# Shaping a nanobody against a GRAM domain-containing protein

Our target was a GRAM domain-containing protein from Gammaproteobacteria.

Target sequence: MESQTIKSTVAAVQNGVARADGKLSLTVSDLSFVPYNTQLGLGPYSIPRGEITKVEKCLGKGGGIMPVTRDALRITLDGGKQFEFILANPEDWLALLTA

Starting nanobody: QVQLVESGGGLVQAGGSLRLSCAVSGRTFSGLSLGWFRQAPGKEREFVAGIIGYGGRTYVADSAKGRFTISRDNAKNSVYLQMDSLKPEDTALYYCAADVQGVRLKPYGESDYDYWGQGTQVTVSS

Modelled complex:
């Protein structure tokens, strides 16, 4: 079944000091991240929207310990698993995810 | 910190209407999730209605469905509870509450809110 993309952007996923650049996409059913470099061990991720329990702004670290941007989102799933994405215009994504 | 001030309570006859207001200060309003709770004497505080931040999905308790409407005005940093078809059972102290720790994508429980107002009294006479 082909899902229509509602929004997509260039983004980076971060996990502690690790990060990977890729494409973040939203459909009616999923939030998906596809890394440009699959050998970094971060992604691809397919997040069912029905499993998302919390969304919030967070700080982007860019692979370091210290924050380098405020343009990031944290997505929390059932069970507490979290994903963090660095991207432009996080409020636009927040509005779509909380509509 | 976040400060919440309720207003608009009062005495009203059964079948009447009231609009409660909650002014919010101390933090960016658009990303806050807001809720209304109420507590009658001798009873536990209970959820009435909530509105989440950003996209603004709303939730209303079964006891208030069809009668109460929650809304927000980001320009005035305010959340409202429109209460119609009021019953004596709606008599309570009504509290506004805010969650500042992100937007939860489920109906909020009492423990999900960090900041609370002082409350405004609603009394519905028979």
């Amino acid at each position: 079944m082909e899902s229509q993309t509602i929004k997509s952007t260039v983004a980076a996923v971060q996990n502690g000091v690790a990060r990977a650049d890729g494409k973040l996409s939203l459909t009616v059913s999923d939030l998906s991240f596809v890394p440009y470099n699959t050998q970094l061990g971060l992604g691809p991720y397919s997040i069912p929207r029905g499993e998302i329990t919390k969304v919030e702004k967070c700080l982007g670290k860019g692979g370091g310990i210290m924050p380098v941007t405020r343009d990031a989102l944290r997505i929390t799933l059932d069970g507490g698993k979290q994903f963090e994405f660095i991207l432009a215009n996080p409020e636009d994504w927040l509005a779509l995810l909380t509509a | 910190q976040v400060q919440l001030v309720e207003s608009g309570g009062g005495l009203v006859q059964a079948g009447g209407s009231l609009r409660l207001s909650c002014a919010v200060s101390g933090r960016t309003f658009s990303g806050l999730s807001l809720g209304w709770f109420r507590q009658a004497p001798g009873k536990e505080r209970e959820f009435v209605a909530g509105i989440i931040g950003y996209g603004g999905r709303t939730y209303v308790a079964d006891s208030a469905k069809g009668r109460f409407t929650i809304s927000r005005d980001n320009a005035k940093n305010s959340v409202y509870l429109q209460m119609d078809s009021l019953k004596p059972e709606d008599t309570a102290l009504y509290y506004c509450a805010a969650d500042v720790q992100g937007v939860r994508l489920k109906p909020y429980g009492e423990s999900d809110y960090d900041y609370w107002g002082q409350g405004t009294q609603v009394t519905v006479s028979s």

The structures and binding effects here, however plausible, were all computed rather than measured.

## CDR3 and the target strand

We began with V103Y in the binder's CDR3, numbering each chain sequentially. Following this mutation, predicted binding was sharply reduced. V103 had made a backbone-to-backbone hydrogen bond with V55, on a target strand, while packing against T98, on a target helix. The tyrosine variant had no reliable pose, perhaps because the ring was too large for that space. The starting design remained the parent.

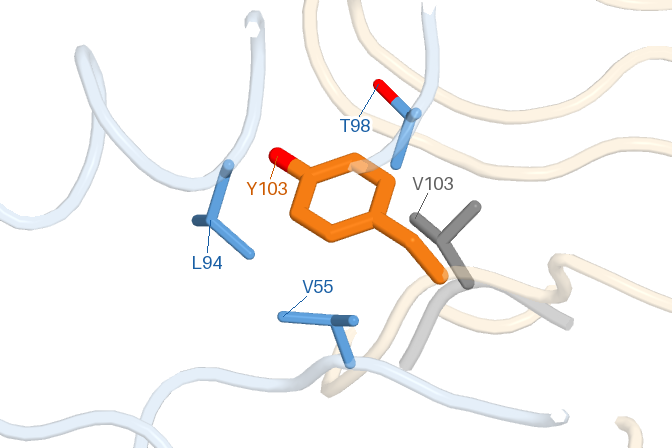
V103Y near target V55, L94 and T98, with the old side chain gray, the new one orange and target residues blue. Here and below, any dashes link polar atoms that lie close in one sampled model; the discussion ignores those that don't recur across predictions.

The next step combined G31T, I52L and K106Y, one in each CDR. Where these were made, predicted affinity climbed steeply. K106 had lacked a steady partner, whereas Y106 packed against target T53. L52 only grazed target T98, where isoleucine had packed, and position 31 still made no lasting contact. Binder R57 also gained packing against target A99. The added aromatic surface plausibly helped, but no mutation was isolated. All three were carried forward.

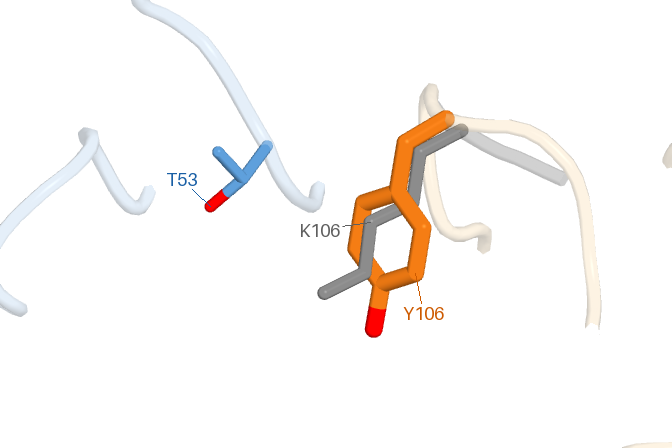
K106Y beside target T53.

Then came V100T in CDR3, for which the computed result was tighter binding. Threonine swaps one of valine's methyl groups for a hydroxyl. Neither residue touched the target steadily, so the contacts did not explain the gain. This design became the parent.

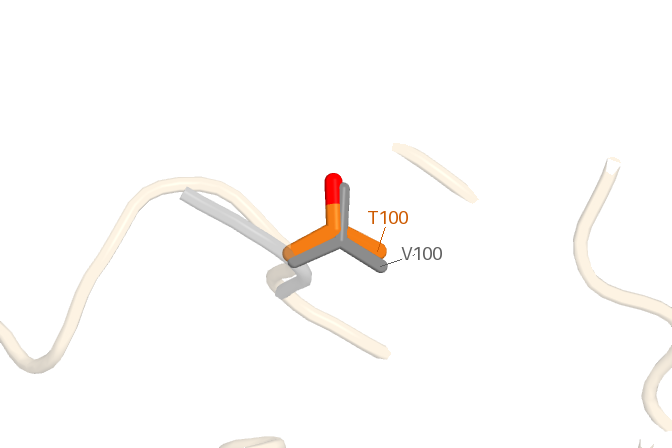
V100T, with no target residue near enough to draw.

## Around binder L105 and V103

For predicted binding, L52S, G56N and L105I together were very harmful. In the parent, L52 now packed against target T98, and G56 brushed it. L105 lay against target I52, T53 and T98, with a backbone hydrogen bond to T53. No convincing complex remained. Shrinking one leucine and moving the other's branch point may have spoiled the fit around T98.

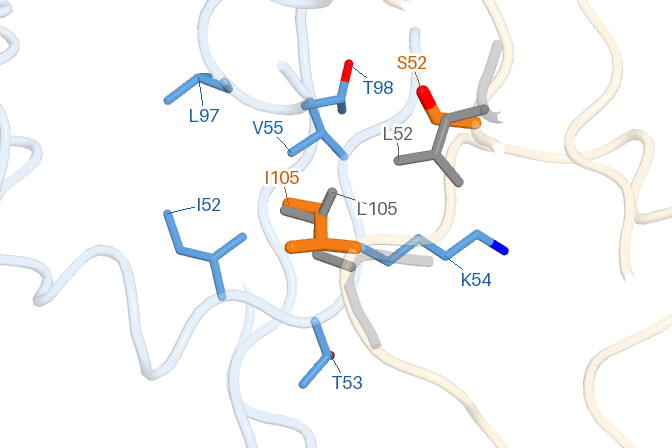
L105I and L52S, with target I52, T53 and T98.

As for G55L, R104Q and L105Y, that variant was predicted to bind far more loosely. The backbone of G55 had hydrogen-bonded to target T98, while R104 had only skimmed target T53 and K54. The binder could no longer be placed with confidence. Extra bulk at 55 or 105 seemed a likelier cause than the lost charge, though the step did not separate them.

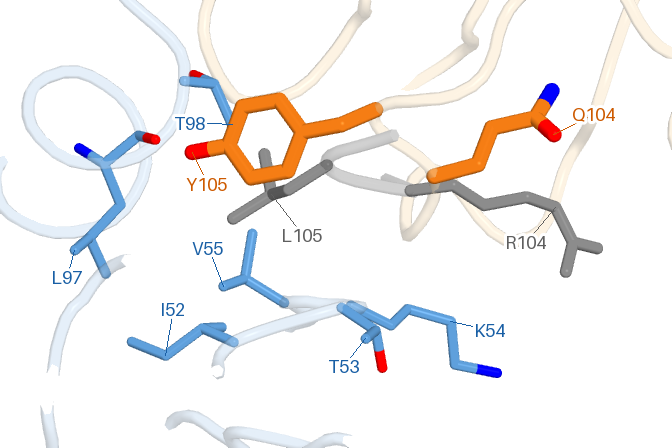
L105Y and R104Q laid onto the parent's pose, near target I52, T53, K54 and T98.

With Q101H and L105T, modelled binding came out much weaker than for the parent. Q101 had made a backbone hydrogen bond to target K54, which histidine could in principle keep. Threonine, however, lacks leucine's hydrophobic reach, which may be why the variant found no settled position.

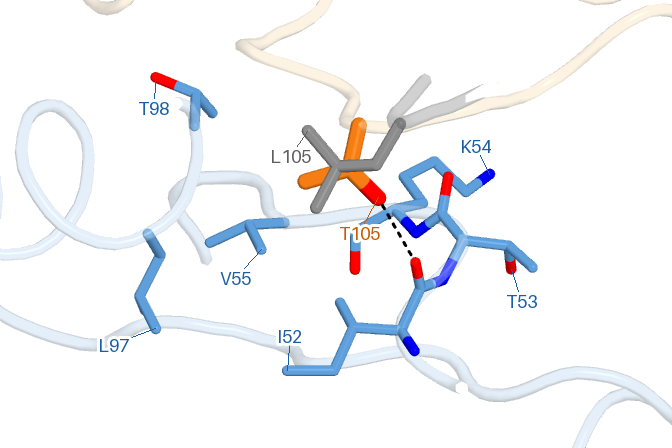
L105T among target I52, T53, V55 and T98.

Following V103R alone, predicted binding was greatly reduced. Valine's bond to target V55 and packing on T98 gave way to an uncertain pose. Both an aromatic ring and a long charged chain had now fared badly here, suggesting a site suited to something compact and nonpolar.

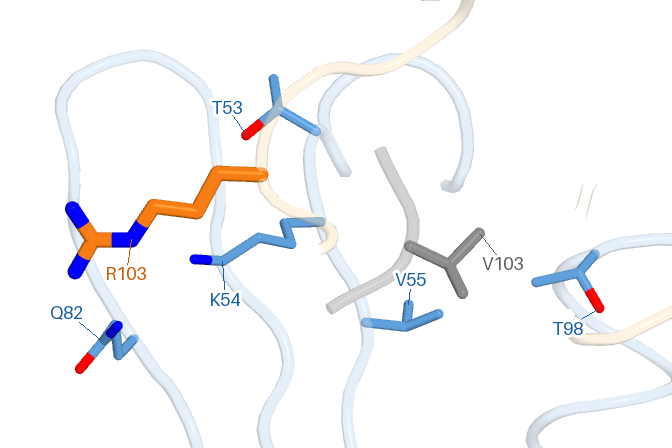
V103R overlaid on the parent's pose, near target K54, V55 and T98.

Where R57W and V103A were made together, expected affinity fell a long way. R57, in CDR2, had hydrogen-bonded to the backbones of target T98 and A99 and packed against A99. Tryptophan is more rigid and far less polar, while alanine offers less packing surface than valine. Either could have explained the absence of a dependable pose.

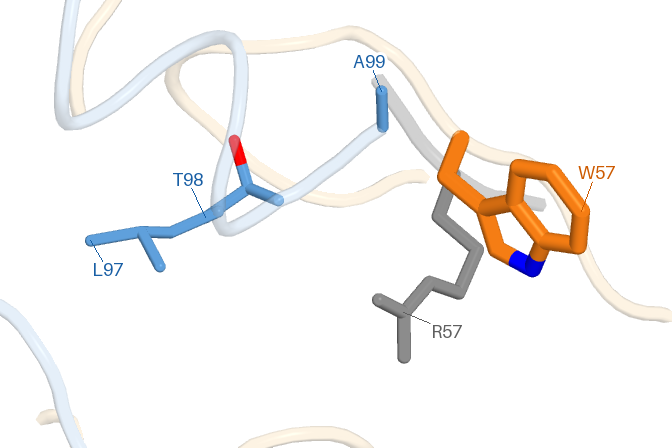
R57W laid onto the parent's pose, beside target L97, T98 and A99.

For G102I, R104Y and L105I, the computation gave much weaker binding. G102 had lightly touched target K54, V55 and E56, and R104 also sat loosely by that strand. No clear binding mode emerged. The new side chains may have crowded the strand, or the loop may have needed glycine's flexibility and leucine's shape.

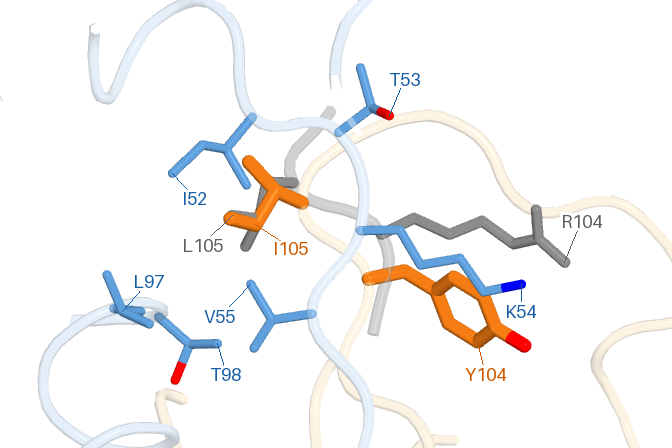
L105I and R104Y, with target I52, T53, K54 and T98.

For modelled binding, the combination of R57K, G102D and L105Y was severely damaging. Lysine kept the charge at 57 but offered fewer hydrogen-bond donors near target A99. Aspartate brought an acid near both K54 and E56 of the target, and tyrosine enlarged a well-packed side chain. Without a trustworthy pose, we could not apportion the loss. The parent was still the V100T design.

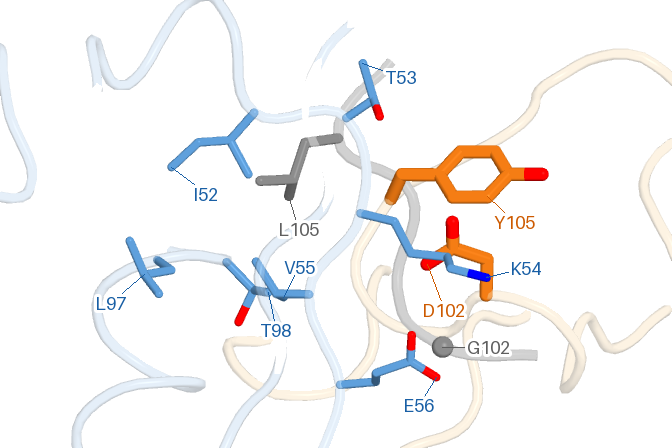
L105Y and G102D overlaid on the parent's pose, along target I52 to E56.

## CDR2 and the target helix

Turning to L52H, Y54N and G55N, the binder was predicted to hold the target far more loosely. L52 and Y54 had rested on target T98 and L94, with the G55 backbone bonded to T98. The variant's placement was unresolved. Polar replacements may have covered the helix poorly, and losing glycine may have strained the loop.

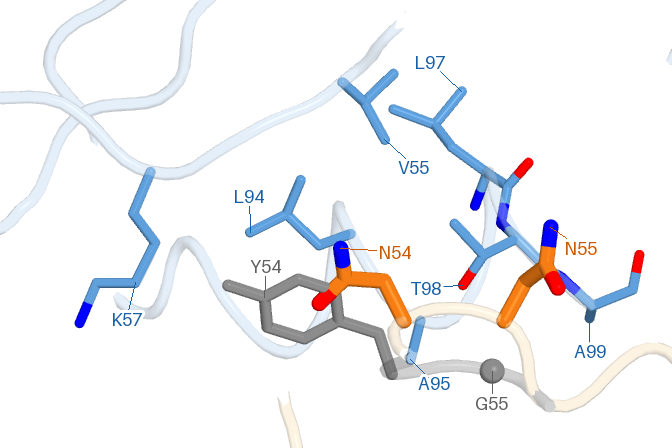
Y54N and G55N laid onto the parent's pose, near target L94, A95 and T98.

With L52I, Y54M and L105F, computed binding came out far below the parent's. All three original residues had packed against the target helix, and all three replacements were hydrophobic, yet no reliable complex formed. The inference was that shape mattered as well as greasiness.

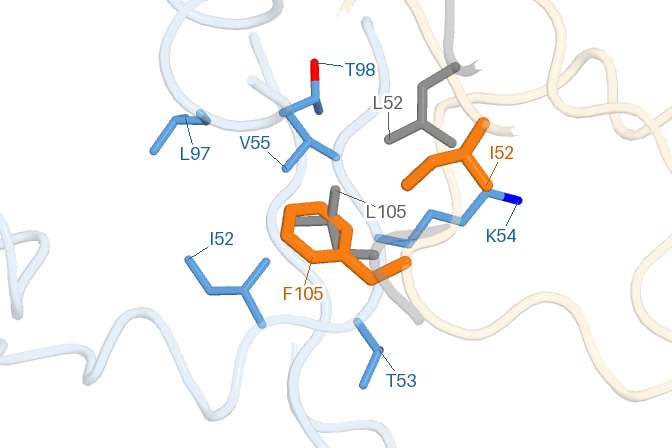
L105F and L52I, with target I52, T53 and T98.

Following G53Q, G56H and V103M, predicted binding dropped heavily. The G53 backbone had hydrogen-bonded to target T98, which G56 grazed and V103 packed against. Three larger side chains around one threonine may have overcrowded it, leaving the pose in doubt.

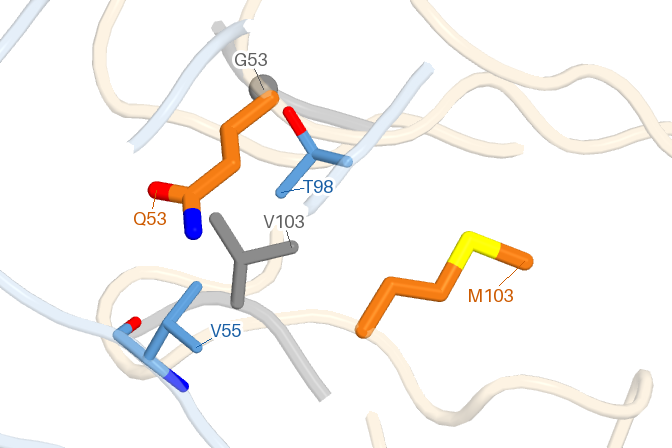
V103M and G53Q overlaid on the parent's pose, near target V55 and T98.

Where Y54F and G55R were made, expected affinity plunged. The first mutation only removed a hydroxyl from the ring lying on target L94. The second added a long charged chain where the backbone had bonded to target T98. That made G55R the more natural suspect for the ill-defined pose, although neither was tested alone.

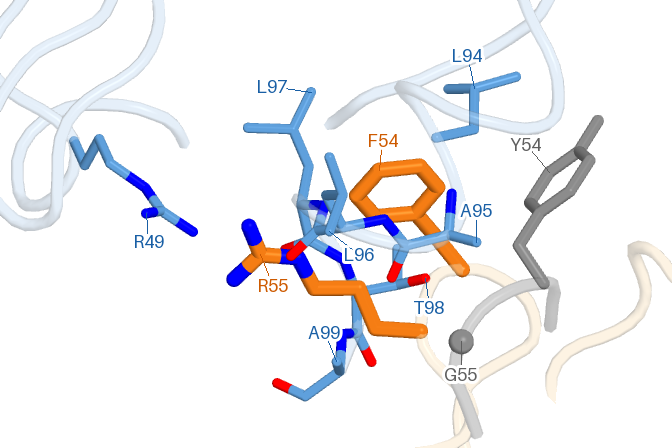
Y54F and G55R laid onto the parent's pose, near target R49, L94 and T98.

## Both loops, between target T53 and T98

For L105D and Y106R, computed binding was much weaker. Both parent residues had packed against target T53, and the variant could not be placed securely. Burying an acid in leucine's place beside target I52 would probably be costly, as might losing the tyrosine ring.

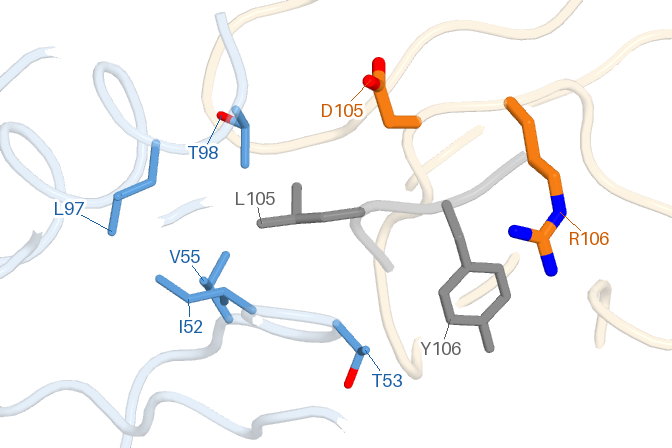
L105D and Y106R overlaid on the parent's pose, near target I52, T53 and T98.

For predicted binding, L52N alone was very harmful. Leucine had packed against target T98, but asparagine held no steady contact. Binder R57 also lost its packing on target A99, and binder R104 came close to the similarly charged target K54. A nonpolar side chain at 52 apparently helped seat CDR2.

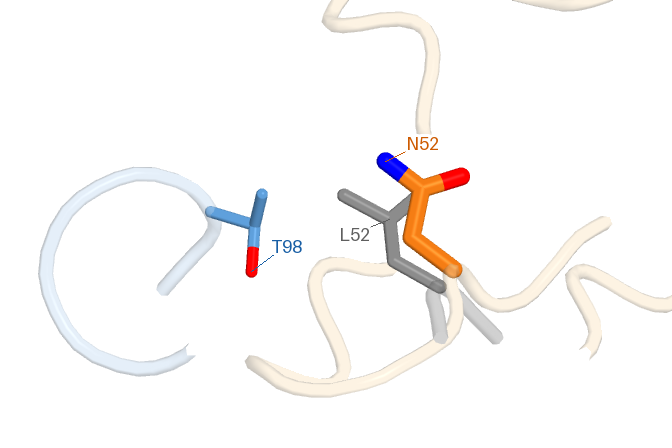
L52N beside target T98.

As for L52Y with G53A, the binder was predicted to bind more loosely. Y52 still packed against target T98, and A53 kept the backbone bond to it. Binder V103 gained packing on target V55, while binder R104 approached target K54. The larger ring or that charge repulsion may have cost something, but the contacts did not settle it.

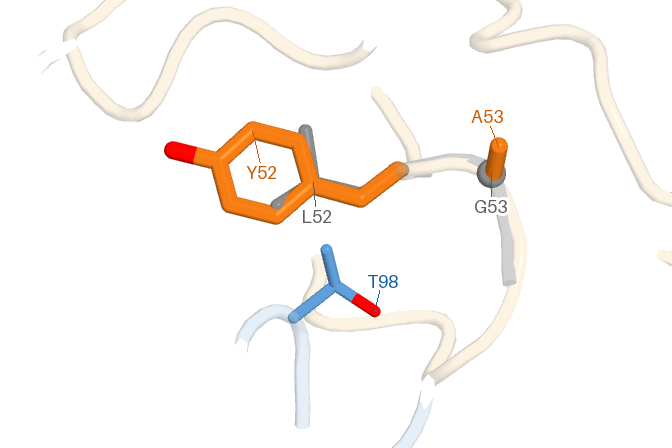
G53A and L52Y beside target T98.

With L105R alone, modelled binding came out far weaker than for the parent. Leucine's packing on target I52, T53 and T98 gave way to no definite pose. A long, charged side chain presumably fitted this largely nonpolar niche badly.

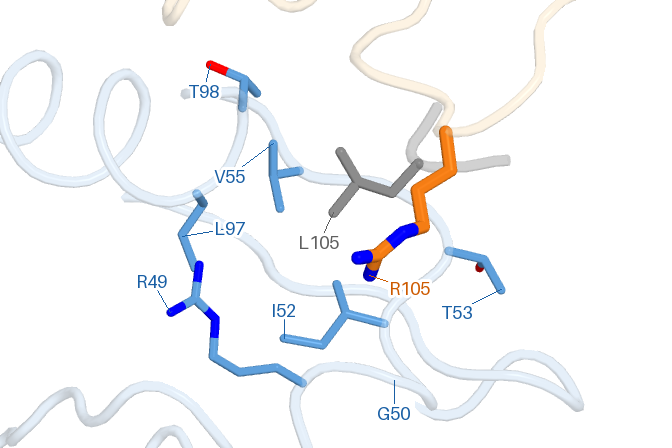
L105R laid onto the parent's pose, near target R49, I52, T53 and T98.

Following G53A and G109R, predicted binding was greatly enhanced. A53 retained the backbone bond to target T98, and position 109 had no steady partner before or after. Binder Y106 gained a hydrogen bond to the backbone of target G50, although binder R57 and R104 neared the like charges of target R49 and K54. The loops may have settled more favorably, but neither mutation could be credited alone. Both were kept.

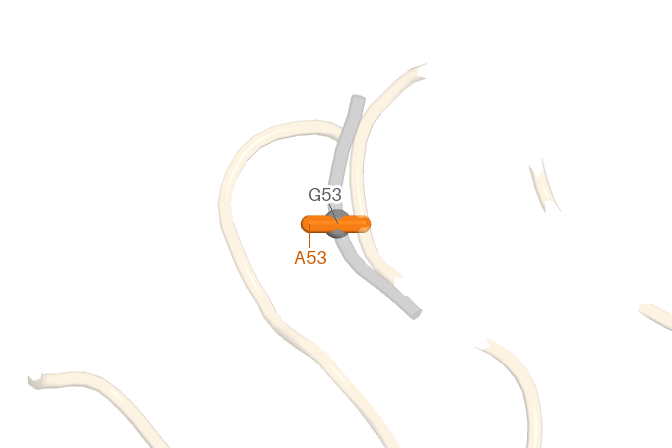
G53A, with no target residue near enough to draw.

## The whole interface

That design was the best overall. It carried G31T, I52L, G53A, V100T, K106Y and G109R, and was predicted to bind far better than the start, through a confidently modelled interface.

Final nanobody: QVQLVESGGGLVQAGGSLRLSCAVSGRTFSTLSLGWFRQAPGKEREFVAGILAYGGRTYVADSAKGRFTISRDNAKNSVYLQMDSLKPEDTALYYCAADTQGVRLYPYRESDYDYWGQGTQVTVSS

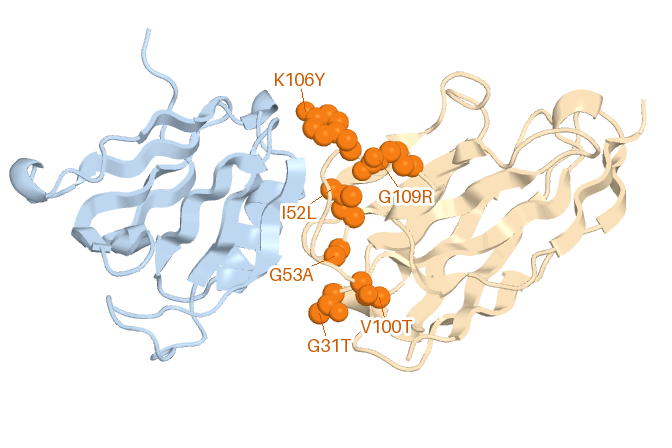
The final complex, with the target pale blue, the binder pale orange and side chains that differ from the start as orange spheres.

So what did this target want? The predictions favored a CDR3 whose backbone, at 101, 103 and 105, hydrogen-bonded along the target's T53 to V55 strand. They favored compact valine at 103, leucine at 105, and tyrosine at 106 reaching target T53 and G50. Against the helix, they favored an aliphatic residue at binder 52, small residues at 53, 55 and 56 around target T98, tyrosine at 54 on target L94, and arginine at 57 bonding to the target's terminal backbone.

They disfavored bulk or charge at 103, charge at 105 and a small polar residue at 52. Every step that replaced binder G55, V103 or L105 fared far worse, though most included other mutations.